Substitutions in a minibinder against a TIGR04076 family protein

The target was a TIGR04076 family protein. Its site was a helical surface rich in aromatic side chains, bordered by loops, against which an 80-residue minibinder laid a sheet of strands.

Target sequence: MAKRHPLKITVIKKLSSKEVYGHSLPEVSETMAAYCDRLEAGQEFRVDESGAMPAGFCTWAWHDIYPVVTTLRFGGDFPWMKKEGAAISCCSDGVRPVFFRIERAG

Starting binder sequence: MIVRVKKRDVEIEVELPDDVDEENDIIYVELVDDEEYGIFFILFVVIRDGYAYYYSYIYDKKTGELYLYYSRRIPARFKR

Here is the predicted structure of the unmutated complex.
């Protein structure tokens, strides 16, 4: 329980609002890019034993996933996950969400 | 409970629920600098009794104002 695990975070998917809702949202600015431009599908990040946000990661996405990251780091598992040491999470952007696979790597 | 978080030249006092036990709960704190918005996120996770309790504070670098931004509870399984 007290052991600290390093992690790997993989960006597994990005969605546009059109993909999420089946149509464009009239409330969203027409000049907004269709997808998040801060992260790319397939991009990987390593969280070392210190637990610090990895370089190049999005601060708001980090905020959103932090309790999941920390739970995994200290050896916790989630009741809805079949695989130990793993979680699927996402940022809180309801317009252009980004999805992550988060795994213990040690 | 009052927890002091220090990083560089900044010391911030943050209030956690009264029933948190520093000696028996696993408490982890990180300060994340968001230069774009001129804030620090101060992120607390308290692990106890099969849950991870998350408290997120925002510290406004310009005004010195600190406020609770978000909190949640996540069920999780931990070995004893």
């Amino acid at each position: 329980m007290a052991k600290r695990h390093p992690l790997k975070i993989t960006v597994i998917k990005k969605l546009s609002s059109k993909e999420v809702y089946g149509h464009s949202l009239p409330e969203v600015s027409e000049t907004m890019a269709a997808y998040c431009d801060r992260l790319e599908a397939g991009q990987e990040f390593r969280v070392d034993e210190s637990g610090a946000m990895p370089a190049g990661f999005c601060t708001w996405a980090w905020h959103d996933i932090y309790p999941v990251v920390t739970t995994l780091r200290f050896g916790g598992d989630f009741p809805w996950m079949k695989k130990e040491g793993a979680a699927i999470s996402c940022c809180s952007d309801g317009v252009r969400p980004v999805f992550f696979r988060i795994e213990r790597a040690g | 409970m009052i927890v002091r978080v220090k990083k560089r030249d900044v010391e911030i006092e943050v209030e956690l629920p009264d029933d948190v036990d520093e000696e028996n709960d696993i408490i982890y704190v990180e300060l994340v600098d968001d230069e774009e918005y001129g804030i620090f996120f101060i992120l607390f996770v308290v692990i106890r009794d099969g849950y991870a309790y998350y408290y997120s504070y925002i510290y406004d670098k310009k005004t010195g104002e600190l406020y609770l931004y978000y909190s949640r509870r996540i069920p999780a399984r931990f070995k004893r």

All structures and effects were computed rather than measured, with each outcome reflecting how a model rated the predicted interface. Each variant was made from and compared with the parent, meaning the best design up to that point.

The first variant combined p.Leu43Phe and p.Tyr54Phe. Binder Leu43 had rested against target His63 and Tyr66, while Tyr54, on the next strand, had hydrogen-bonded to the His63 backbone and touched Tyr66 and Pro67. Predicted binding was reduced. Phe43 kept the same partners, and Phe54 reached target Thr70 but lacked the hydrogen bond. The missing hydroxyl may have mattered, though the added bulk at position 43 could also have been responsible.

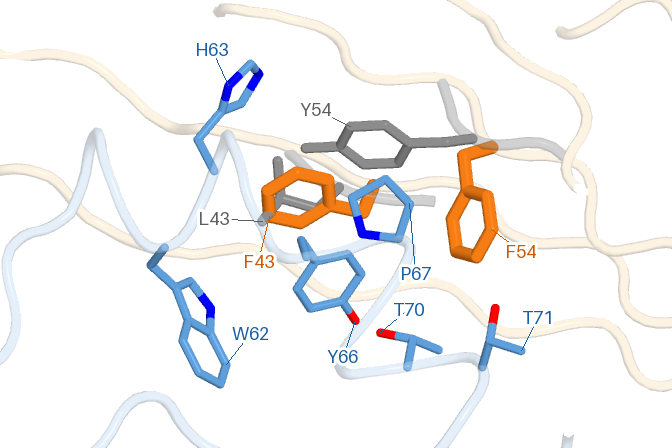
Substitutions p.Leu43Phe and p.Tyr54Phe near target His63, Tyr66 and Pro67, with old side chains gray, new ones orange and target residues blue. Only one of the repeated predictions is pictured each time, with dashes for its possible hydrogen bonds; the description keeps to bonds found in a majority of the models.

Next came p.Ile26Tyr and p.Val45Gln, on adjacent strands. Binder Ile26 had touched target Phe74, and Val45 had lain against target Tyr66 and Thr70. The pair was predicted to be harmful. The model could not place the binder reliably, so no new contacts could be read. A polar amide may have been a poor fit where valine had supplied a compact nonpolar surface.

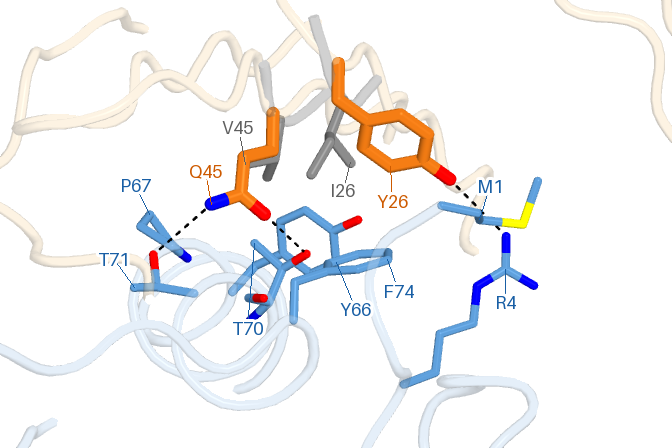
Substitutions p.Ile26Tyr and p.Val45Gln with target Tyr66, Thr70 and Phe74.

Another variant paired p.Leu43Phe with p.Ala52Tyr, replacing the leucine against target His63 and Tyr66 and a strand alanine that only grazed target Thr71. It was much less likely to bind, by the model, and its position on the target was uncertain. Two larger rings could have crowded the face of the sheet.

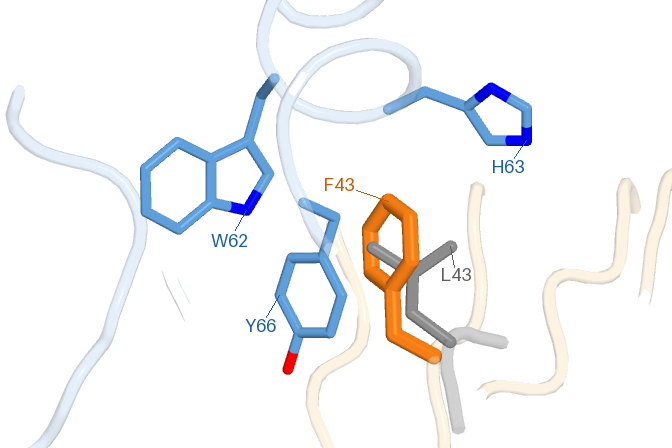
Substitution p.Leu43Phe beside target Trp62, His63 and Tyr66.

The same leucine was changed by p.Leu43Ile, together with p.Phe78Thr in the binder's terminal loop, where the ring had covered target Thr71, Gly75 and Gly76. Predicted binding was greatly reduced, and no dependable complex emerged. Threonine probably could not cover the same patch, and the earlier branching of isoleucine may have fitted poorly.

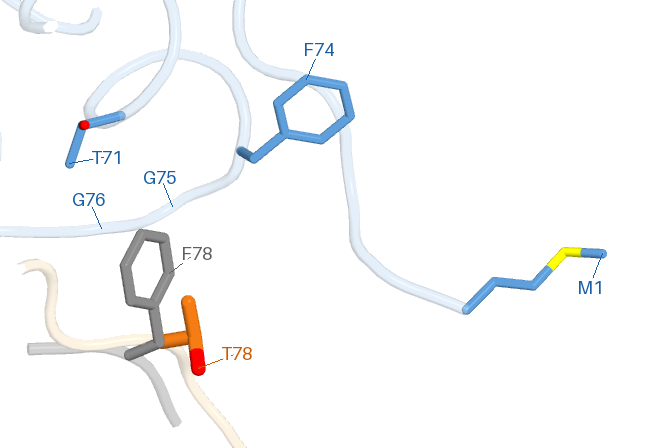
Substitution p.Phe78Thr near target Thr71, Gly75 and Gly76.

Still on the starting design, p.Val29Pro and p.Glu30Gln altered consecutive strand positions. Binder Val29 had scarcely reached target Tyr66. Glu30 had touched target Ala52 and Tyr66 and hydrogen-bonded to Trp62 and the Met53 backbone. The pair was expected to enhance affinity, and this variant became the parent. Gln30 bonded to target Trp62 and the Gly51 backbone and lay against Trp62 and Tyr66. Pro29 made no lasting contact, and binder Ile26 lost touch with target Phe74. An amide both donates and accepts hydrogen bonds and is cheaper to bury than a carboxylate, which may have suited this spot, although the proline could also have contributed.

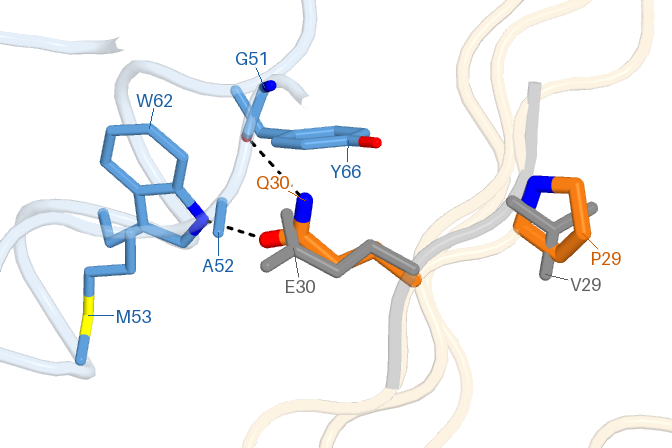
Substitutions p.Val29Pro and p.Glu30Gln with target Gly51, Met53, Trp62 and Tyr66.

The new parent received p.Tyr28Arg and p.Asp34Lys, both on that same strand. The backbone of binder Tyr28 had bonded to target Tyr66, and Asp34 had hydrogen-bonded to target Thr59 and Trp60. These substitutions were expected to reduce affinity sharply. Arg28 kept the backbone bond and touched target Phe74, but sat close to the positive target Arg4 and Arg73. Lys34 touched its partners without bonding, and the salt bridge from binder Glu36 to target Arg38 disappeared. Charge repulsion and lost polar contacts were both plausible causes.

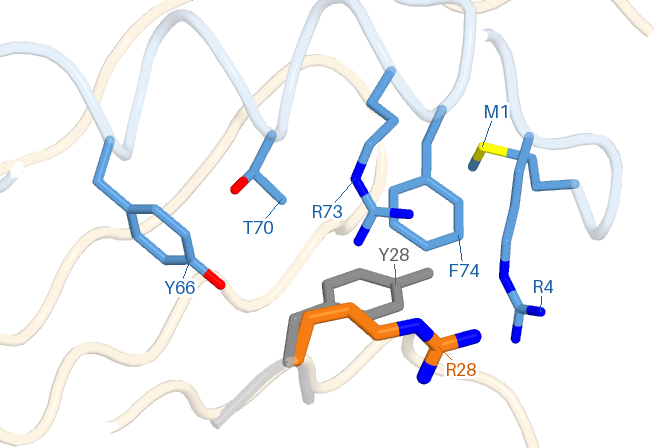
Substitution p.Tyr28Arg among target Arg4, Tyr66, Arg73 and Phe74.

Two binder loops were changed by p.Glu36Asp and p.Phe78Tyr. The glutamate had paired with target Arg38, and in this parent the phenylalanine had covered target Phe74, Gly75 and Gly76. The combination was predicted to be very harmful. Asp36 hardly reached Arg38, and Tyr78 retained only the two glycines. Aspartate was probably too short for the salt bridge, and the added hydroxyl may have displaced the ring.

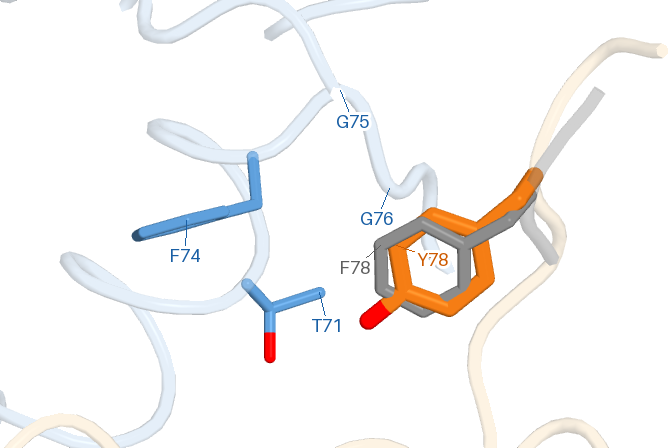
Substitution p.Phe78Tyr beside target Phe74, Gly75 and Gly76.

In the variant carrying p.Glu36Leu and p.Ile74Leu, the residues replaced were the partner of target Arg38 and a strand isoleucine that had met target Pro67, Phe78 and Trp80. By the model, it was less likely to bind. Leu36 found no stable partner, and Leu74 no longer reached Trp80. Either the missing charge pair or the reduced packing could have explained this.

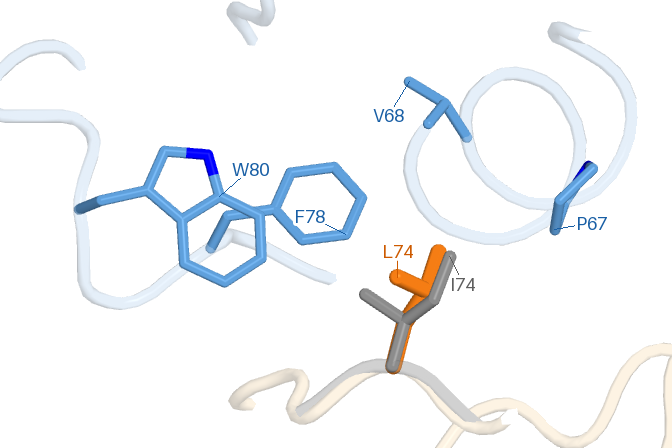
Substitution p.Ile74Leu with target Pro67, Phe78 and Trp80.

Then came p.Tyr54Ile and p.Arg77Lys. Binder Tyr54 had bonded to the target His63 backbone while touching Tyr66 and Pro67. Arg77, in the binder's terminal loop, had leaned on target Pro79 and shared a main-chain hydrogen bond with Asp77. Predicted binding fell steeply, with no trustworthy placement. Lysine could in principle keep a main-chain bond, so losing the tyrosine's ring and hydroxyl seemed the likelier cause.

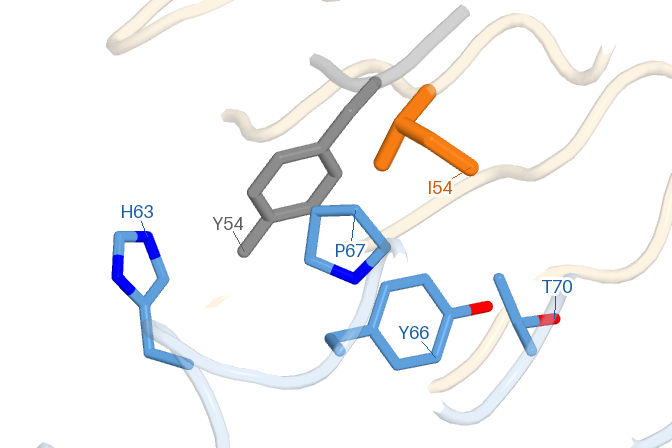
Substitution p.Tyr54Ile near target His63, Tyr66 and Pro67.

The substitutions p.Phe41Leu and p.Ser56Lys both lay on strands facing target His63. Binder Phe41 had pressed against that histidine and target Trp60, and Ser56 had hydrogen-bonded to the histidine. A large reduction in affinity was expected. The complex was too uncertain to interpret, but a long, charged lysine may not have fitted the serine's space, and leucine offered less surface than the ring.

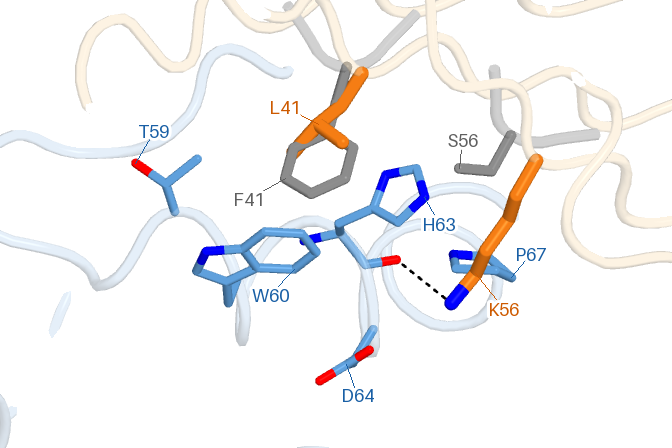
Substitutions p.Phe41Leu and p.Ser56Lys around target Trp60, His63 and Asp64.

The next pair was p.Val45Thr and p.Tyr69Phe, both in the sheet. The valine had contacted target Tyr66 and Thr70, and the tyrosine target Trp60 and His63. The model rated this variant far less likely to bind and gave it no reliable position. Contacts could not explain so large an effect from gaining one hydroxyl and losing another.

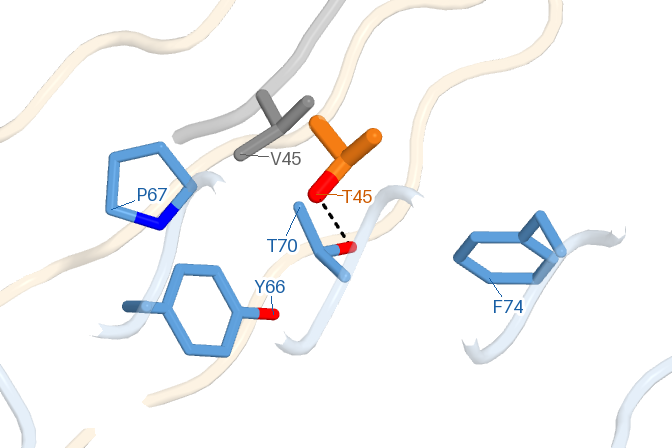
Substitution p.Val45Thr with target Tyr66, Pro67 and Thr70.

With p.Glu36Trp and p.Tyr69Ile, the glutamate facing target Arg38 and the tyrosine against target Trp60 and His63 were replaced together. This was predicted to be strongly harmful, and the binding arrangement was unresolved. Tryptophan could not supply a salt bridge, and isoleucine perhaps matched the target's rings less well than tyrosine had.

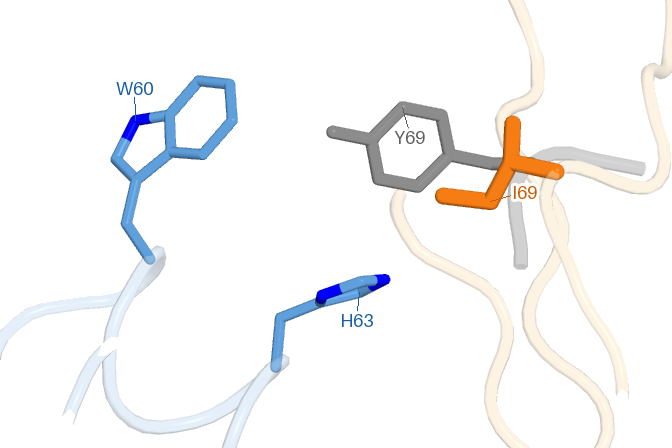
Substitution p.Tyr69Ile beside target Trp60 and His63.

The following variant carried p.Tyr28Ser and p.Ile47Leu. Binder Tyr28 had bonded through its backbone to target Tyr66, and Ile47, on the neighboring strand, had touched target Phe74. Predicted binding improved, and both substitutions were carried forward. Ser28 kept the backbone bond and added hydrogen bonds to target Tyr66 and Arg73. Leu47 stayed on Phe74, and binder Ile26 returned to it. A small polar side chain probably suited the space beside Arg73, though its effect was not separated from the leucine's.

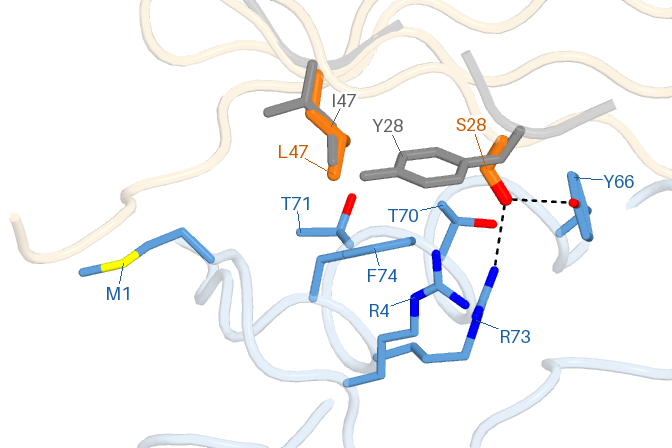
Substitutions p.Tyr28Ser and p.Ile47Leu with target Tyr66, Arg73 and Phe74.

That parent received p.Ser28Trp and p.Ser56Leu. The first serine had hydrogen-bonded to target Tyr66 and Arg73, the second to target His63. The pair was expected to reduce affinity greatly. Trp28 lay against target Arg4, Thr70 and Phe74, and Leu56 against His63, but the side-chain hydrogen bonds were gone. Binder Tyr69 and Tyr70 also left His63, and Tyr69 left target Trp60, suggesting that the extra bulk held part of the sheet away.

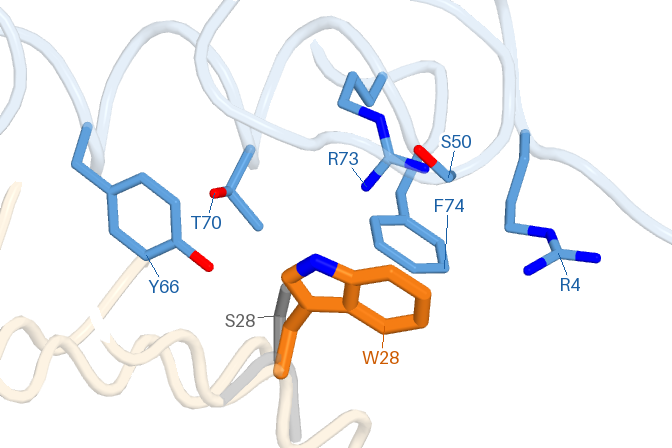
Substitution p.Ser28Trp among target Arg4, Tyr66, Thr70, Arg73 and Phe74.

Next, p.Ile42Val and p.Phe44Val changed the strand residues flanking binder Leu43. Ile42 had made no consistent target contact, and Phe44 had only brushed target Tyr66. This variant was more likely to bind, by the model, and became the parent. The valines engaged the target no more than their predecessors, and binder Ile74 lost contact with target Trp80. The contacts did not explain the gain, which may have arisen within the binder's own fold.

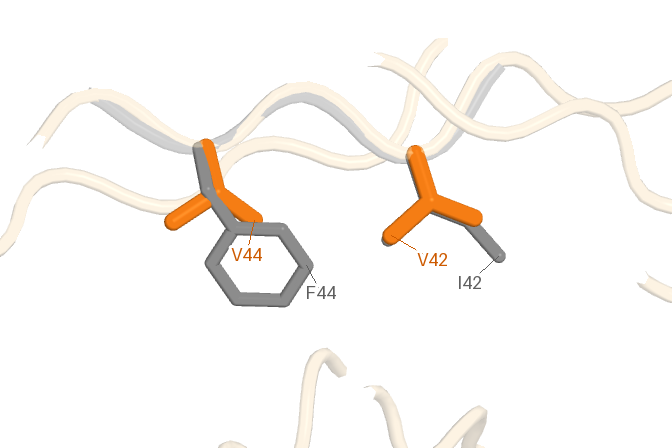
Substitutions p.Ile42Val and p.Phe44Val, with no target residue near enough to be drawn.

The pair p.Tyr70Arg and p.Phe78Asn replaced a strand tyrosine touching target His63 and the loop ring over target Phe74, Gly75 and Gly76. Predicted binding was reduced. Arg70 still met His63, but Asn78 only skimmed Gly76. Binder Leu47 gained contact with target Thr71, as did binder Ile74 with target Trp80, perhaps too little to offset the missing ring.

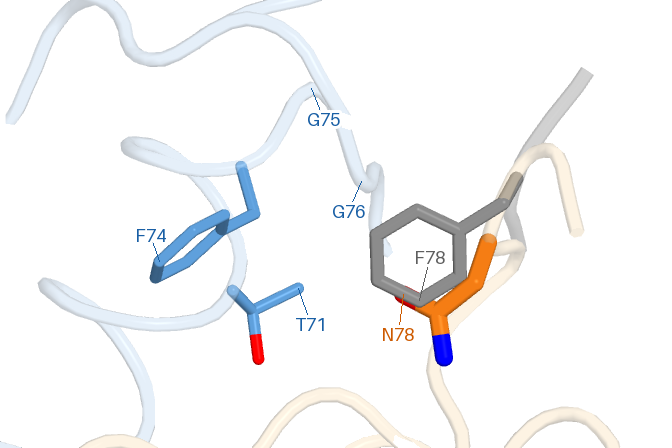
Substitution p.Phe78Asn near target Phe74, Gly75 and Gly76.

Another variant joined p.Glu36Lys to p.Ala52Glu. The glutamate had paired with target Arg38, and the alanine had lightly touched target Pro67 and Thr71. The predicted harm was large. Lys36 placed a positive charge beside Arg38. Glu52 bonded to Thr71 and rested on Pro67, while binder Ile74 lost Pro67 and regained target Trp80. Turning attraction into repulsion was a likely cause, possibly compounded by partial burial of the new carboxylate.

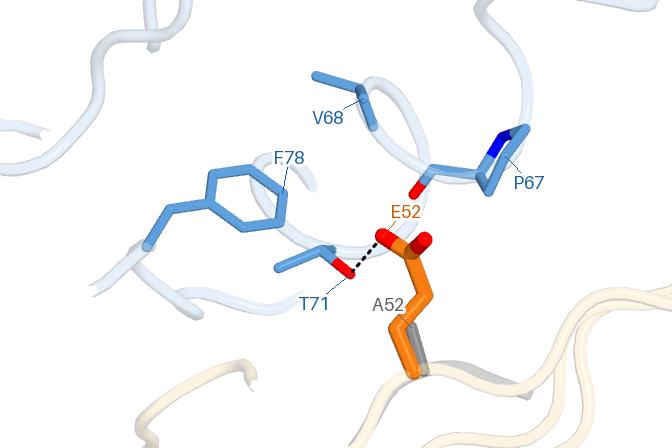
Substitution p.Ala52Glu with target Pro67, Thr71 and Phe78.

The same parent then received p.Arg8Asp and p.Ser28Asp. Binder Arg8, in a loop, had had no regular target partner, while Ser28 had hydrogen-bonded to target Tyr66 and Arg73. The substitutions were predicted to be helpful and were kept. Asp8 likewise found no partner. Asp28 retained the bonds to Tyr66, added one to target Thr70, touched Thr70 and Phe74, and formed a salt bridge with Arg73. Binder Gln30 also bonded to the target Met53 backbone, and binder Leu47 reached Thr70. The new charge pair was the most direct explanation, although an effect of position 8 could not be excluded.

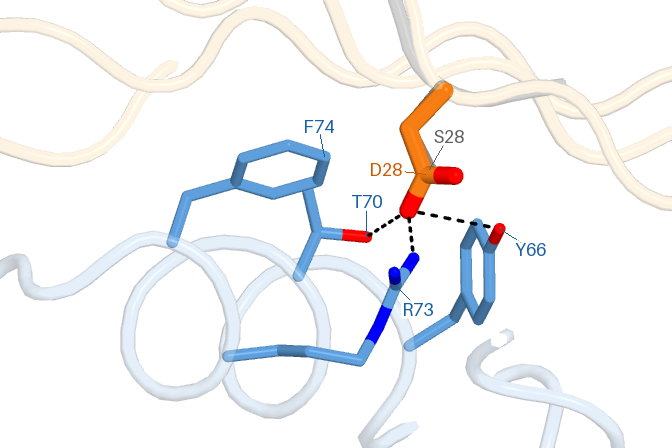
Substitution p.Ser28Asp among target Tyr66, Thr70, Arg73 and Phe74.

This variant was the best overall, with a confidently modelled interface and predicted binding much improved over the start. It carried p.Arg8Asp, p.Tyr28Asp, p.Val29Pro, p.Glu30Gln, p.Ile42Val, p.Phe44Val and p.Ile47Leu.

Final binder sequence: MIVRVKKDDVEIEVELPDDVDEENDIIDPQLVDDEEYGIFFVLVVVLRDGYAYYYSYIYDKKTGELYLYYSRRIPARFKR

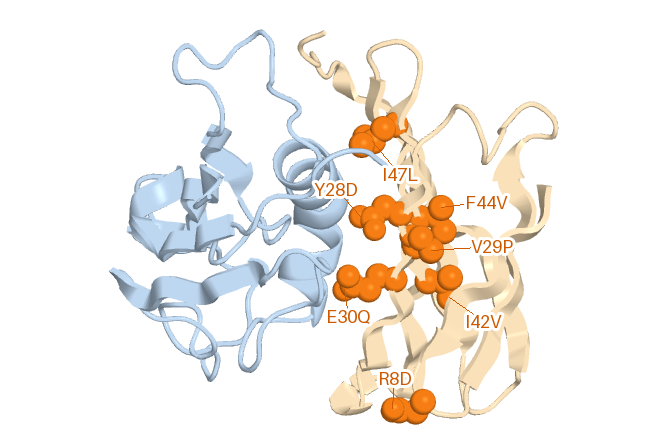
The whole final complex, with the target pale blue, the binder pale orange and side chains that differ from the start as orange spheres.

Because substitutions always came in pairs, the preferences at single positions remained inferences. The predictions favored a sheet with compact nonpolar side chains at binder positions 26, 43, 45 and 47, covering target His63, Tyr66, Thr70 and Phe74. They favored aromatic binder residues Phe41 and Tyr69 against target Trp60 and His63, isoleucine at binder position 74 against target Pro67 and Phe78, and phenylalanine at binder position 78 over target Gly75 and Gly76. Valines at binder positions 42 and 44 were preferred together despite contributing almost no contact.

Around this packing, the predictions favored closely fitted polar groups on the binder: a small residue at 28, best of all aspartate, facing target Arg73; glutamine at 30 for target Trp62 and the nearby loop backbone; aspartate at 34 for target Thr59 and Trp60; glutamate at 36, long enough to reach target Arg38; and the hydroxyls of Tyr54 and Ser56 for target His63. They disfavored positive charge at binder positions 28, 34 and 36, large side chains at 28, 52 and 56, added bulk at 43, polar groups at 45, and every tested replacement of binder Glu36 or Phe78.